One leucine on a target helix sits at the centre of this site, its side chain against both chains of an antibody and its backbone hydrogen-bonded to the heavy chain. The target is a helix-turn-helix domain-containing protein from Halodesulfovibrio, and the binder is an antibody Fv. Every structure and binding effect here comes from computer prediction, not laboratory testing.

Target sequence: MSVSVTLTVKDVSAALGVRVEVVRKLIRKGELRASNIGSAAKPMYRIRQAALEKFLDEREVLGTEG

Starting design: VH: QVQLQESGPGLVKPSETLSLTCTVSGGSISSSNYAWGWIRQPPGKGLEWIGSILYSGTTYYNPSLKSRVTISVDTSKNQFSLKMNSMTAADTAVYYCARIFAPLDDSGRRTPGVILQYWGQGTLVTVSS VL: QSALTQPPSVSGAPGQRVAISCTGSSANIGKGSTAHWYQQLPRTAPKLLIYGNKIRRSGVPDRFSGSQSGTSASLVITGLQPEDEADYFCQSEDRSLGALVFGTGTKVTVL

Predicted starting complex, target first:
């Protein structure tokens, strides 16, 4: 079993060159899959690298507004 | 998977207008997360971003080229296009289209894009009499 | 500003390590702007290799690595293979221009 790389909101923010709040909005909208290891009031998001890759390569969201 | 294909004439006379089209398949051009861009590469030389367009019609242009460039989108045909006026020999290059990840900026507006994820195969455009 | 600066060429024997620098300014590398790297094999389109300074795109071998320090980025290839012979370009967003900028390009030769 290989260990997947896990990124924080800060890691993704730095990697994509966007502010952390932009990354949090992507997560809240369901556009970037993440696990919350904190509480609903104080989220601590963790993003697997595979989820980031899927977001970048497969974020064609035609049907989600229906 | 998303594929991009450039089409248009390979030869353009000096002072005339280049017109290229990029056809997108395997995905929709009508996506809020991406910009659609044109990049060129003179033979044996480096890459230059020409400009980008959002499916809404918003455009972004390289400041050095913006006076002679127009990029447009036709969402019904899943295509976007480049027109470049006043071509000279210095404009001879391979022209690529690309899908670009386009995050929101601090004001909530979509950017011209940052990561060129998928590229077309490129089309050589020669400017010659 | 214009292009990011890269050495025109680097070379190494199979199995060796080569490094490619990408030098910019505070407007285009660092301070919220990150470098991305593209590999261009002969007569082909560029392909995304590394994004966000250091994240390898799916399918890219782990002998490729990227980093950023100050206003410079670096691509390192360890265990150099003949198929790594290609042109390599860095790219970023220049925040002062609102434009995408590419590096001048580096030809990697495998001896």
């Amino acid at each position: 079993m290989s260990v997947s790389v896990t990124l924080t909101v800060k890691d993704v923010s730095a990697a994509l060159g966007v502010r952390v709040e932009v990354v949090r909005k992507l997560i809240r909208k369901g556009e970037l899959r993440a696990s919350n290891i904190g509480s609903a009031a104080k989220p601590m998001y963790r993003i697997r690298q595979a989820a980031l890759e899927k977001f970048l390569d497969e974020r064609e969201v035609l049907g989600t507004e229906g | 998977q998303v594929q991009l294909q450039e089409s248009g004439p390979g030869l353009v006379k000096p002072s005339e207008t280049l017109s290229l089209t990029c056809t997108v398949s395997g995905g929709s051009i009508s996506s809020s997360n991406y910009a659609w861009g044109w990049i060129r590469q003179p033979p044996g030389k480096g890459l230059e971003w020409i400009g980008s367009i959002l499916y809404s019609g918003t455009t972004y242009y390289n400041p050095s080229l913006k006076s002679r460039v127009t990029i447009s989108v036709d969402t019904s045909k899943n295509q976007f296009s480049l027109k470049m006026n006043s071509m000279t020999a210095a404009d001879t290059a391979v022209y690529y289209c690309a899908r670009i990840f386009a995050p929101l900026d601090d004001s909530g507006r979509r950017t011209p894009g940052v990561i060129l994820q998928y590229w077309g195969q490129g089309t050589l455009v020669t400017v010659s009499s | 500003q214009s292009a990011l600066t890269q050495p025109p060429s680097v070379s190494g024997a199979p199995g060796q390590r080569v490094a490619i620098s990408c030098t910019g300014s505070s407007a285009n590398i660092g301070k919220g702007s990150t470098a991305h790297w593209y590999q261009q094999l002969p007569r082909t389109a560029p392909k995304l290799l590394i994004y966000g300074n250091k994240i390898r795109r799916s399918g890219v071998p782990d002998r490729f690595s990227g980093s950023q320090s100050g206003t410079s980025a670096s691509l390192v290839i360890t265990g150099l293979q003949p198929e790594d012979e290609a042109d390599y370009f860095c790219q970023s967003e220049d925040r002062s221009l609102g434009a995408l900028v590419f590096g001048t390009g580096t030809k990697v030769t495998v001896l």

That leucine is target L56. Numbering runs sequentially along each chain, not by an antibody scheme. Each step modifies the baseline, meaning the best design so far.

Step 1. Does heavy-chain Y34D hurt binding?

Result: No, predicted binding is essentially unchanged. This CDR-H1 tyrosine hydrogen-bonds to the backbone of target L56 and rests against R59. Aspartate loses that bond but forms a salt bridge with R59, while heavy-chain S30 and S32 gain hydrogen bonds nearby. The trade seems even, and tyrosine stays.

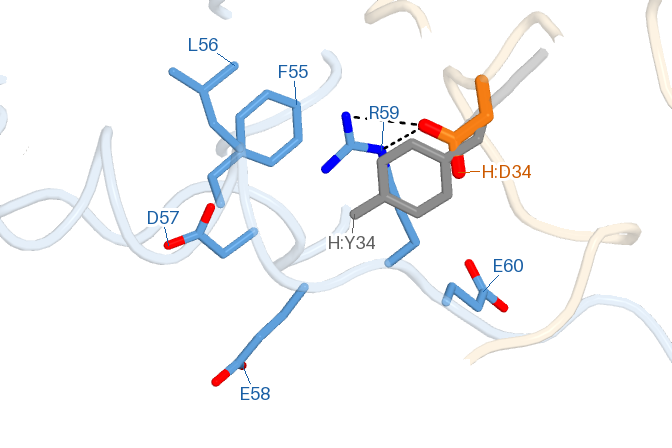
Heavy-chain Y34D near target L56 and R59, with the old side chain gray, the new one orange and the target's residues blue. In every panel, a dashed line is a polar contact in that particular model; the description keeps to bonds found in a majority of the models.

Step 2. How should heavy-chain F101W rank against the baseline?

Result: Level with it, by prediction. In CDR-H3, phenylalanine lies against a hydrophobic patch of target L16, F55 and L56. Tryptophan covers the same patch and adds a hydrogen bond to the L16 backbone. The larger ring fits without evident benefit, so phenylalanine stays.

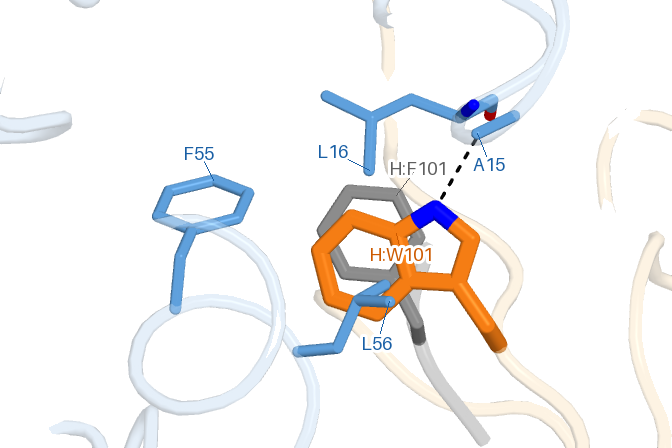
Heavy-chain F101W with target L16, F55 and L56.

Step 3. Is light-chain I55H worse at binding than the baseline?

Result: Yes, it is predicted to be worse. The CDR-L2 isoleucine leans on target Q49. Histidine hydrogen-bonds to Q49 and also reaches L7 and A15, but the pose shifts: light-chain R56 loses its backbone bond to Q49, and heavy-chain D106 leaves target R19. The new contacts apparently fail to repay that rearrangement.

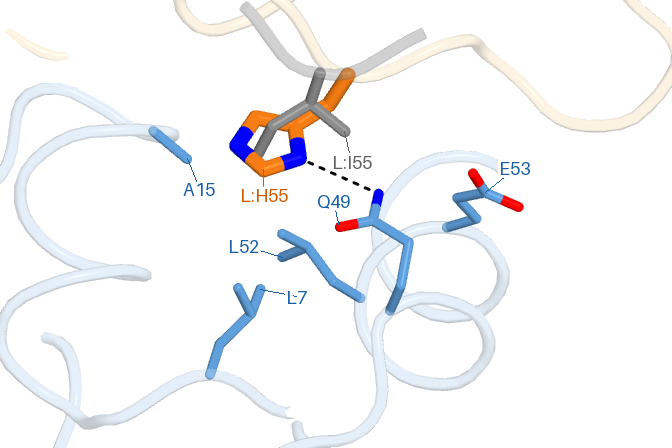
Light-chain I55H with target L7, A15 and Q49.

Step 4. Would the antibody bind better or worse after heavy-chain Y118K and light-chain Y51T together?

Result: Far worse, the prediction says. Heavy-chain Y118, in CDR-H3, only grazes target D57. Light-chain Y51, a framework residue, lies across target L52, E53 and L56 and hydrogen-bonds to E53. The variant has no reliable pose. Shrinking that well-connected tyrosine is a plausible cause, but the two changes cannot be separated.

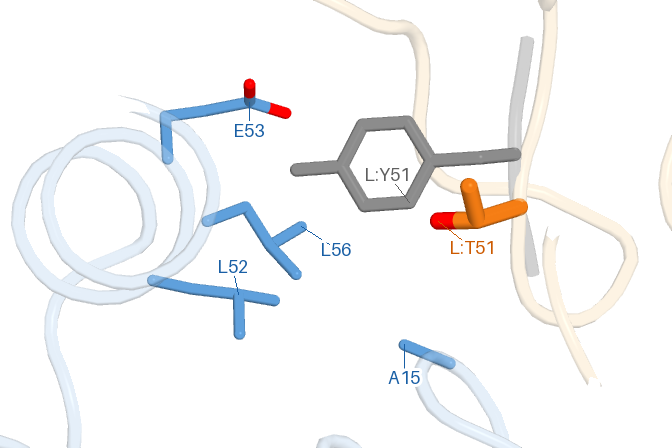
Light-chain Y51T with target A15, L52, E53 and L56.

Step 5. We need a binder at least as good as the baseline. Does heavy-chain F101L clear that bar?

Result: No, its predicted binding falls short. Leucine is hydrophobic too, yet the model cannot place this variant with confidence. Since phenylalanine and tryptophan both suit the target's L16, F55 and L56 patch, it probably calls for a broad aromatic surface.

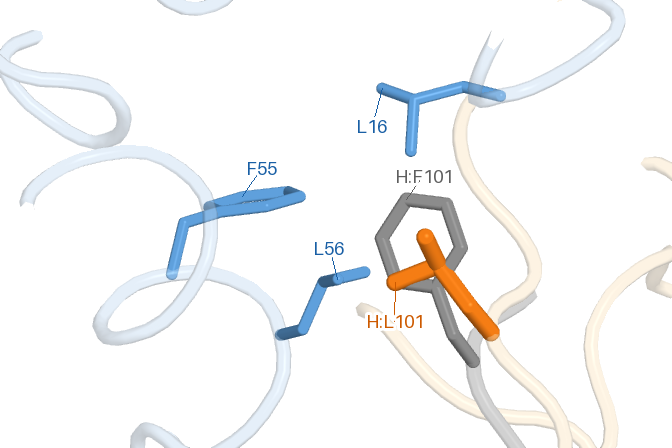
Heavy-chain F101L with target L16, F55 and L56.

Step 6. Suppose we can only afford variants that improve binding. Does light-chain Y51R qualify?

Result: It doesn't; predicted binding is flat. Arginine trades the ring's contacts for salt bridges with target E53 and E58. The pose shifts, and heavy-chain Q117 loses its hydrogen bond to target D57 while Y118 gains one to that residue's backbone. Charge pairing may offset the lost packing. Tyrosine stays.

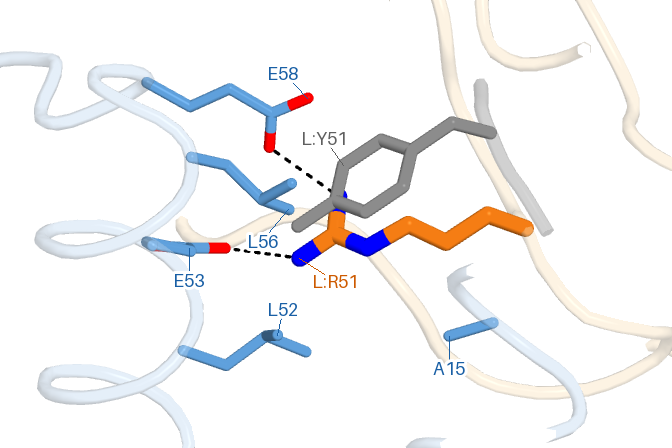
Light-chain Y51R with target L52, E53, L56 and E58.

Step 7. Does light-chain G52S hurt binding?

Result: Yes, the predicted loss is large. This CDR-L2 glycine just brushes target A15, and with serine no dependable pose emerges. There may be no room for a side chain, or the loop may need a backbone shape that favors glycine.

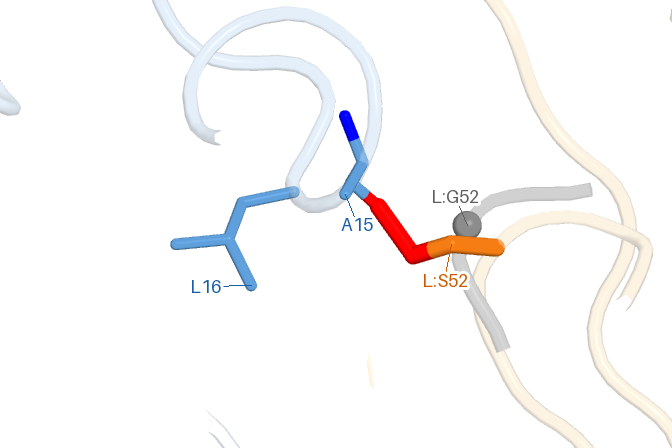
Light-chain G52S with target A15 and L16.

Step 8. Where should light-chain G32I rank against the baseline?

Result: Above it in predicted binding, making this the new baseline. The CDR-L1 glycine makes only glancing contact with target G17, and isoleucine has no consistent target contact at this stage. The contacts do not explain the gain.

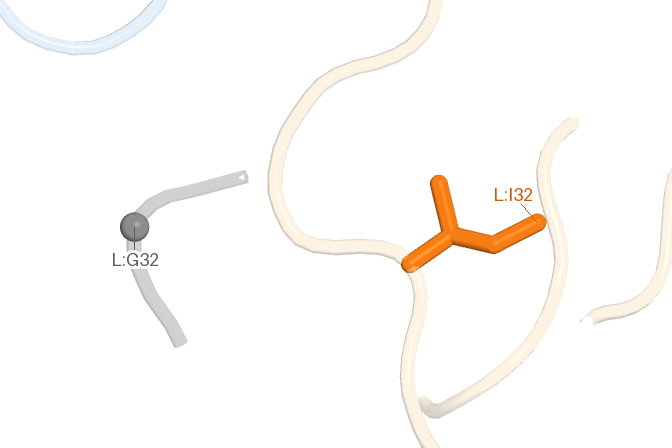
Light-chain G32I, with the old binder laid onto the new pose and no target residue close enough to draw.

Step 9. Is the variant with light-chain K31D and T34S worse at binding than the baseline?

Result: No, it is predicted to be better, and both CDR-L1 changes carry forward. The lysine has no lasting target contact, whereas aspartate forms a salt bridge with target R19. Serine keeps threonine's packing and backbone hydrogen bond at target A14, and heavy-chain V114 newly meets target L16. Turning a positive charge negative near an arginine is the likeliest explanation, though neither change is tested alone.

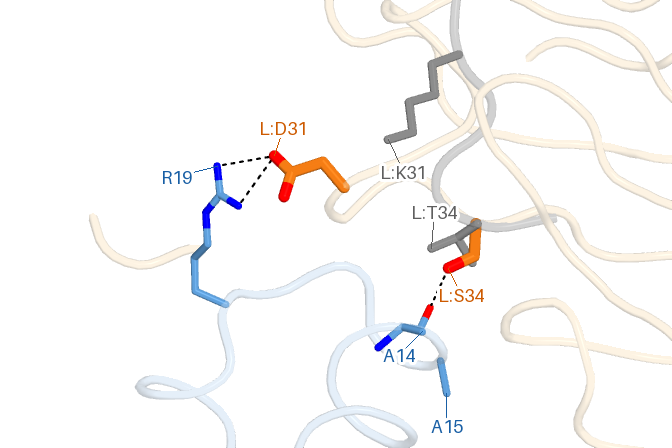
Light-chain K31D and T34S with target A14, A15 and R19.

Step 10. Would binding be better or worse after heavy-chain N33Y and light-chain G52Y?

Result: Much worse, by prediction. The CDR-H1 asparagine only skims target R59, and the glycine sits lightly against target A14 and A15. With both tyrosines, the complex has no trustworthy pose. Even serine is poorly tolerated in place of this glycine, so crowding there is a reasonable suspicion, but N33Y may contribute.

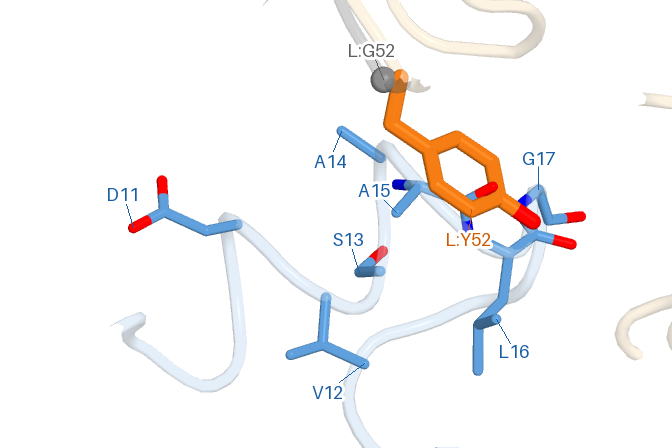
Light-chain G52Y, laid onto the earlier design's pose, with target A14, A15 and L16.

Step 11. Is light-chain S58N at least as good as the baseline?

Result: Yes, it is predicted to match it. The CDR-L2 serine uses its backbone to hydrogen-bond to target E53, while asparagine makes only faint contact with Q49 and E53. That bond appears dispensable, but with nothing gained, serine stays.

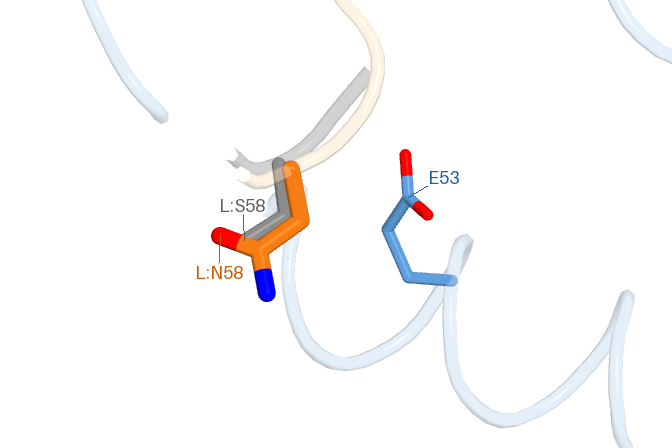
Light-chain S58N with target E53.

Step 12. If only improvements make the budget, does light-chain K54R qualify?

Result: It doesn't; computed binding holds steady. Lysine and arginine both form a salt bridge from CDR-L2 to target D11, so either positive side chain seems to serve. Lysine stays.

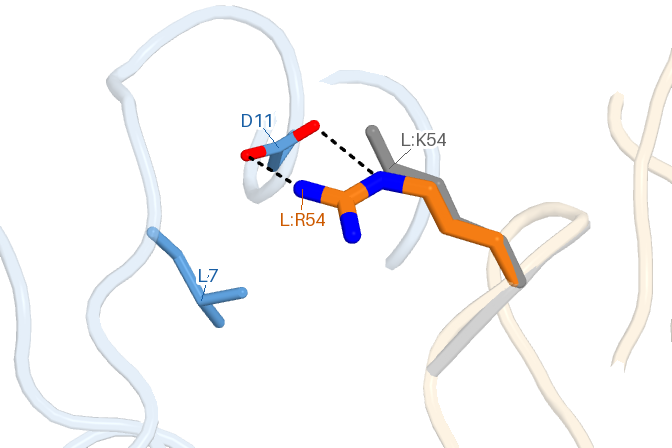
Light-chain K54R with target L7 and D11.

Step 13. Do heavy-chain D106E and light-chain S34G together hurt binding?

Result: No, predicted binding hardly moves. The CDR-H3 aspartate, paired with target R19 in the starting design, now rests on V22. The longer glutamate reaches R19 for a salt bridge, while glycine gives up serine's hold on target A14. A gain and a loss may cancel, or both may be minor. Neither change is kept.

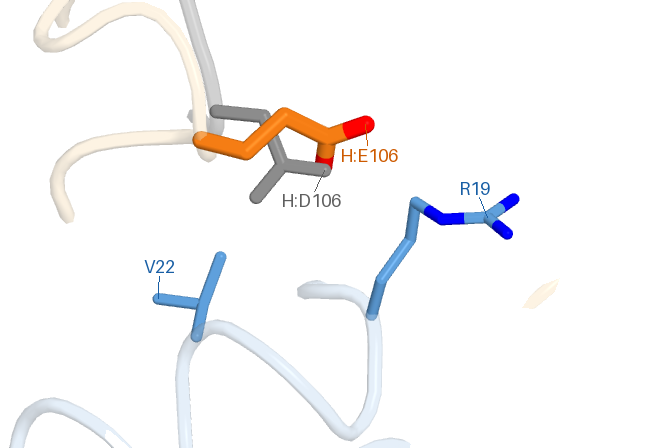
Heavy-chain D106E with target R19 and V22.

Step 14. How should heavy-chain D106T rank against the baseline?

Result: Level with it in the prediction. Threonine sits against target V22 just as aspartate does, which suggests that a negative charge is optional here. Aspartate stays.

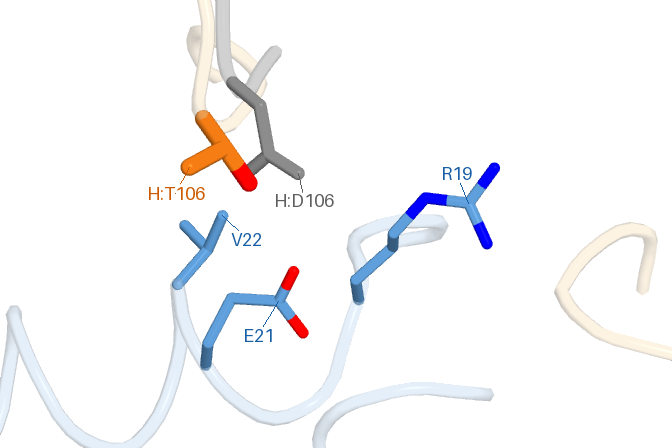
Heavy-chain D106T with target R19, E21 and V22.

Step 15. Is heavy-chain P103L worse at binding than the baseline?

Result: No, predicted binding is better, and this becomes the baseline. Both residues contact target V18 from CDR-H3, and with leucine, heavy-chain V114 also reaches target G17. The larger hydrophobic side chain may cover V18 more fully, or removing proline may let the loop settle closer.

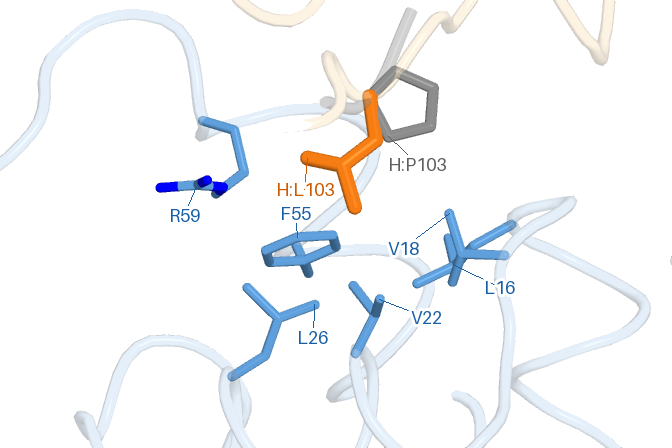
Heavy-chain P103L with target L16, V18, V22 and F55.

Step 16. Would the antibody bind better or worse after heavy-chain S31G?

Result: Neither, it is expected to be similar. Serine and glycine alike make only marginal contact with target E60, so this CDR-H1 side chain probably contributes little. Serine stays.

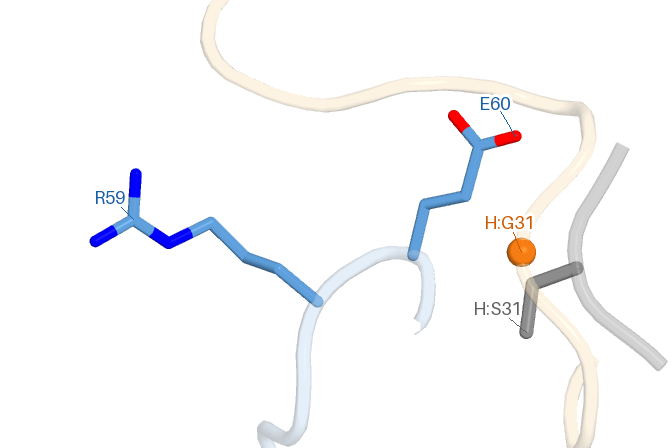
Heavy-chain S31G with target R59 and E60.

The best design overall is the one from step 15, carrying light-chain K31D, G32I and T34S and heavy-chain P103L. It is predicted to bind far better than the start, with a confidently modelled interface. In this model, light-chain I32 does touch the target, along G17, V18 and R19, and heavy-chain D106 pairs with target K25.

Final design: VH: QVQLQESGPGLVKPSETLSLTCTVSGGSISSSNYAWGWIRQPPGKGLEWIGSILYSGTTYYNPSLKSRVTISVDTSKNQFSLKMNSMTAADTAVYYCARIFALLDDSGRRTPGVILQYWGQGTLVTVSS VL: QSALTQPPSVSGAPGQRVAISCTGSSANIGDISSAHWYQQLPRTAPKLLIYGNKIRRSGVPDRFSGSQSGTSASLVITGLQPEDEADYFCQSEDRSLGALVFGTGTKVTVL

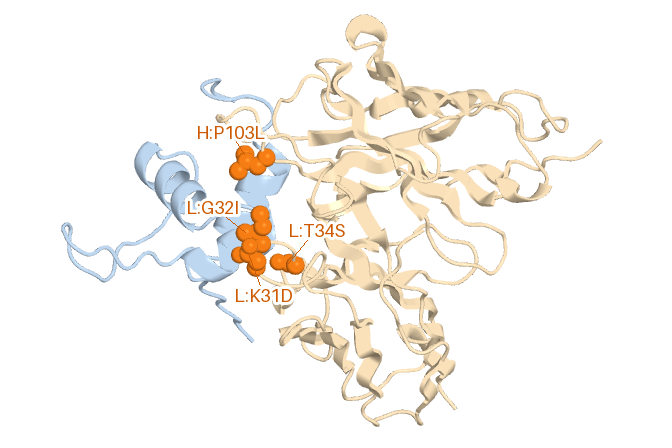
The whole final complex, with the target pale blue, the binder pale orange and the side chains that differ from the start as orange spheres.

What does this target want from a binder? The predictions favor an aromatic ring at heavy-chain 101 over target L16, F55 and L56, with leucine at heavy-chain 103 against V18. Tyrosine at light-chain 51 covers the helix around target L56, and arginine there does about as well. Heavy-chain Y34, R99, Q117 and Y118 supply polar contacts to the target's L56 backbone or D57.

Around that core, the predictions favor isoleucine at light-chain 32 and aspartate at light-chain 31, facing target R19, the latter tested only alongside serine at 34. Lysine or arginine at light-chain 54 suits target D11, while heavy-chain 31 and 106 and light-chain 58 tolerate the changes tried.

The predictions argue against replacing glycine at light-chain 52, putting leucine at heavy-chain 101 or histidine at light-chain 55, and combining light-chain Y51T with heavy-chain Y118K. They also counsel against prizing an extra hydrogen bond or salt bridge for its own sake, since several appear here without any computed gain.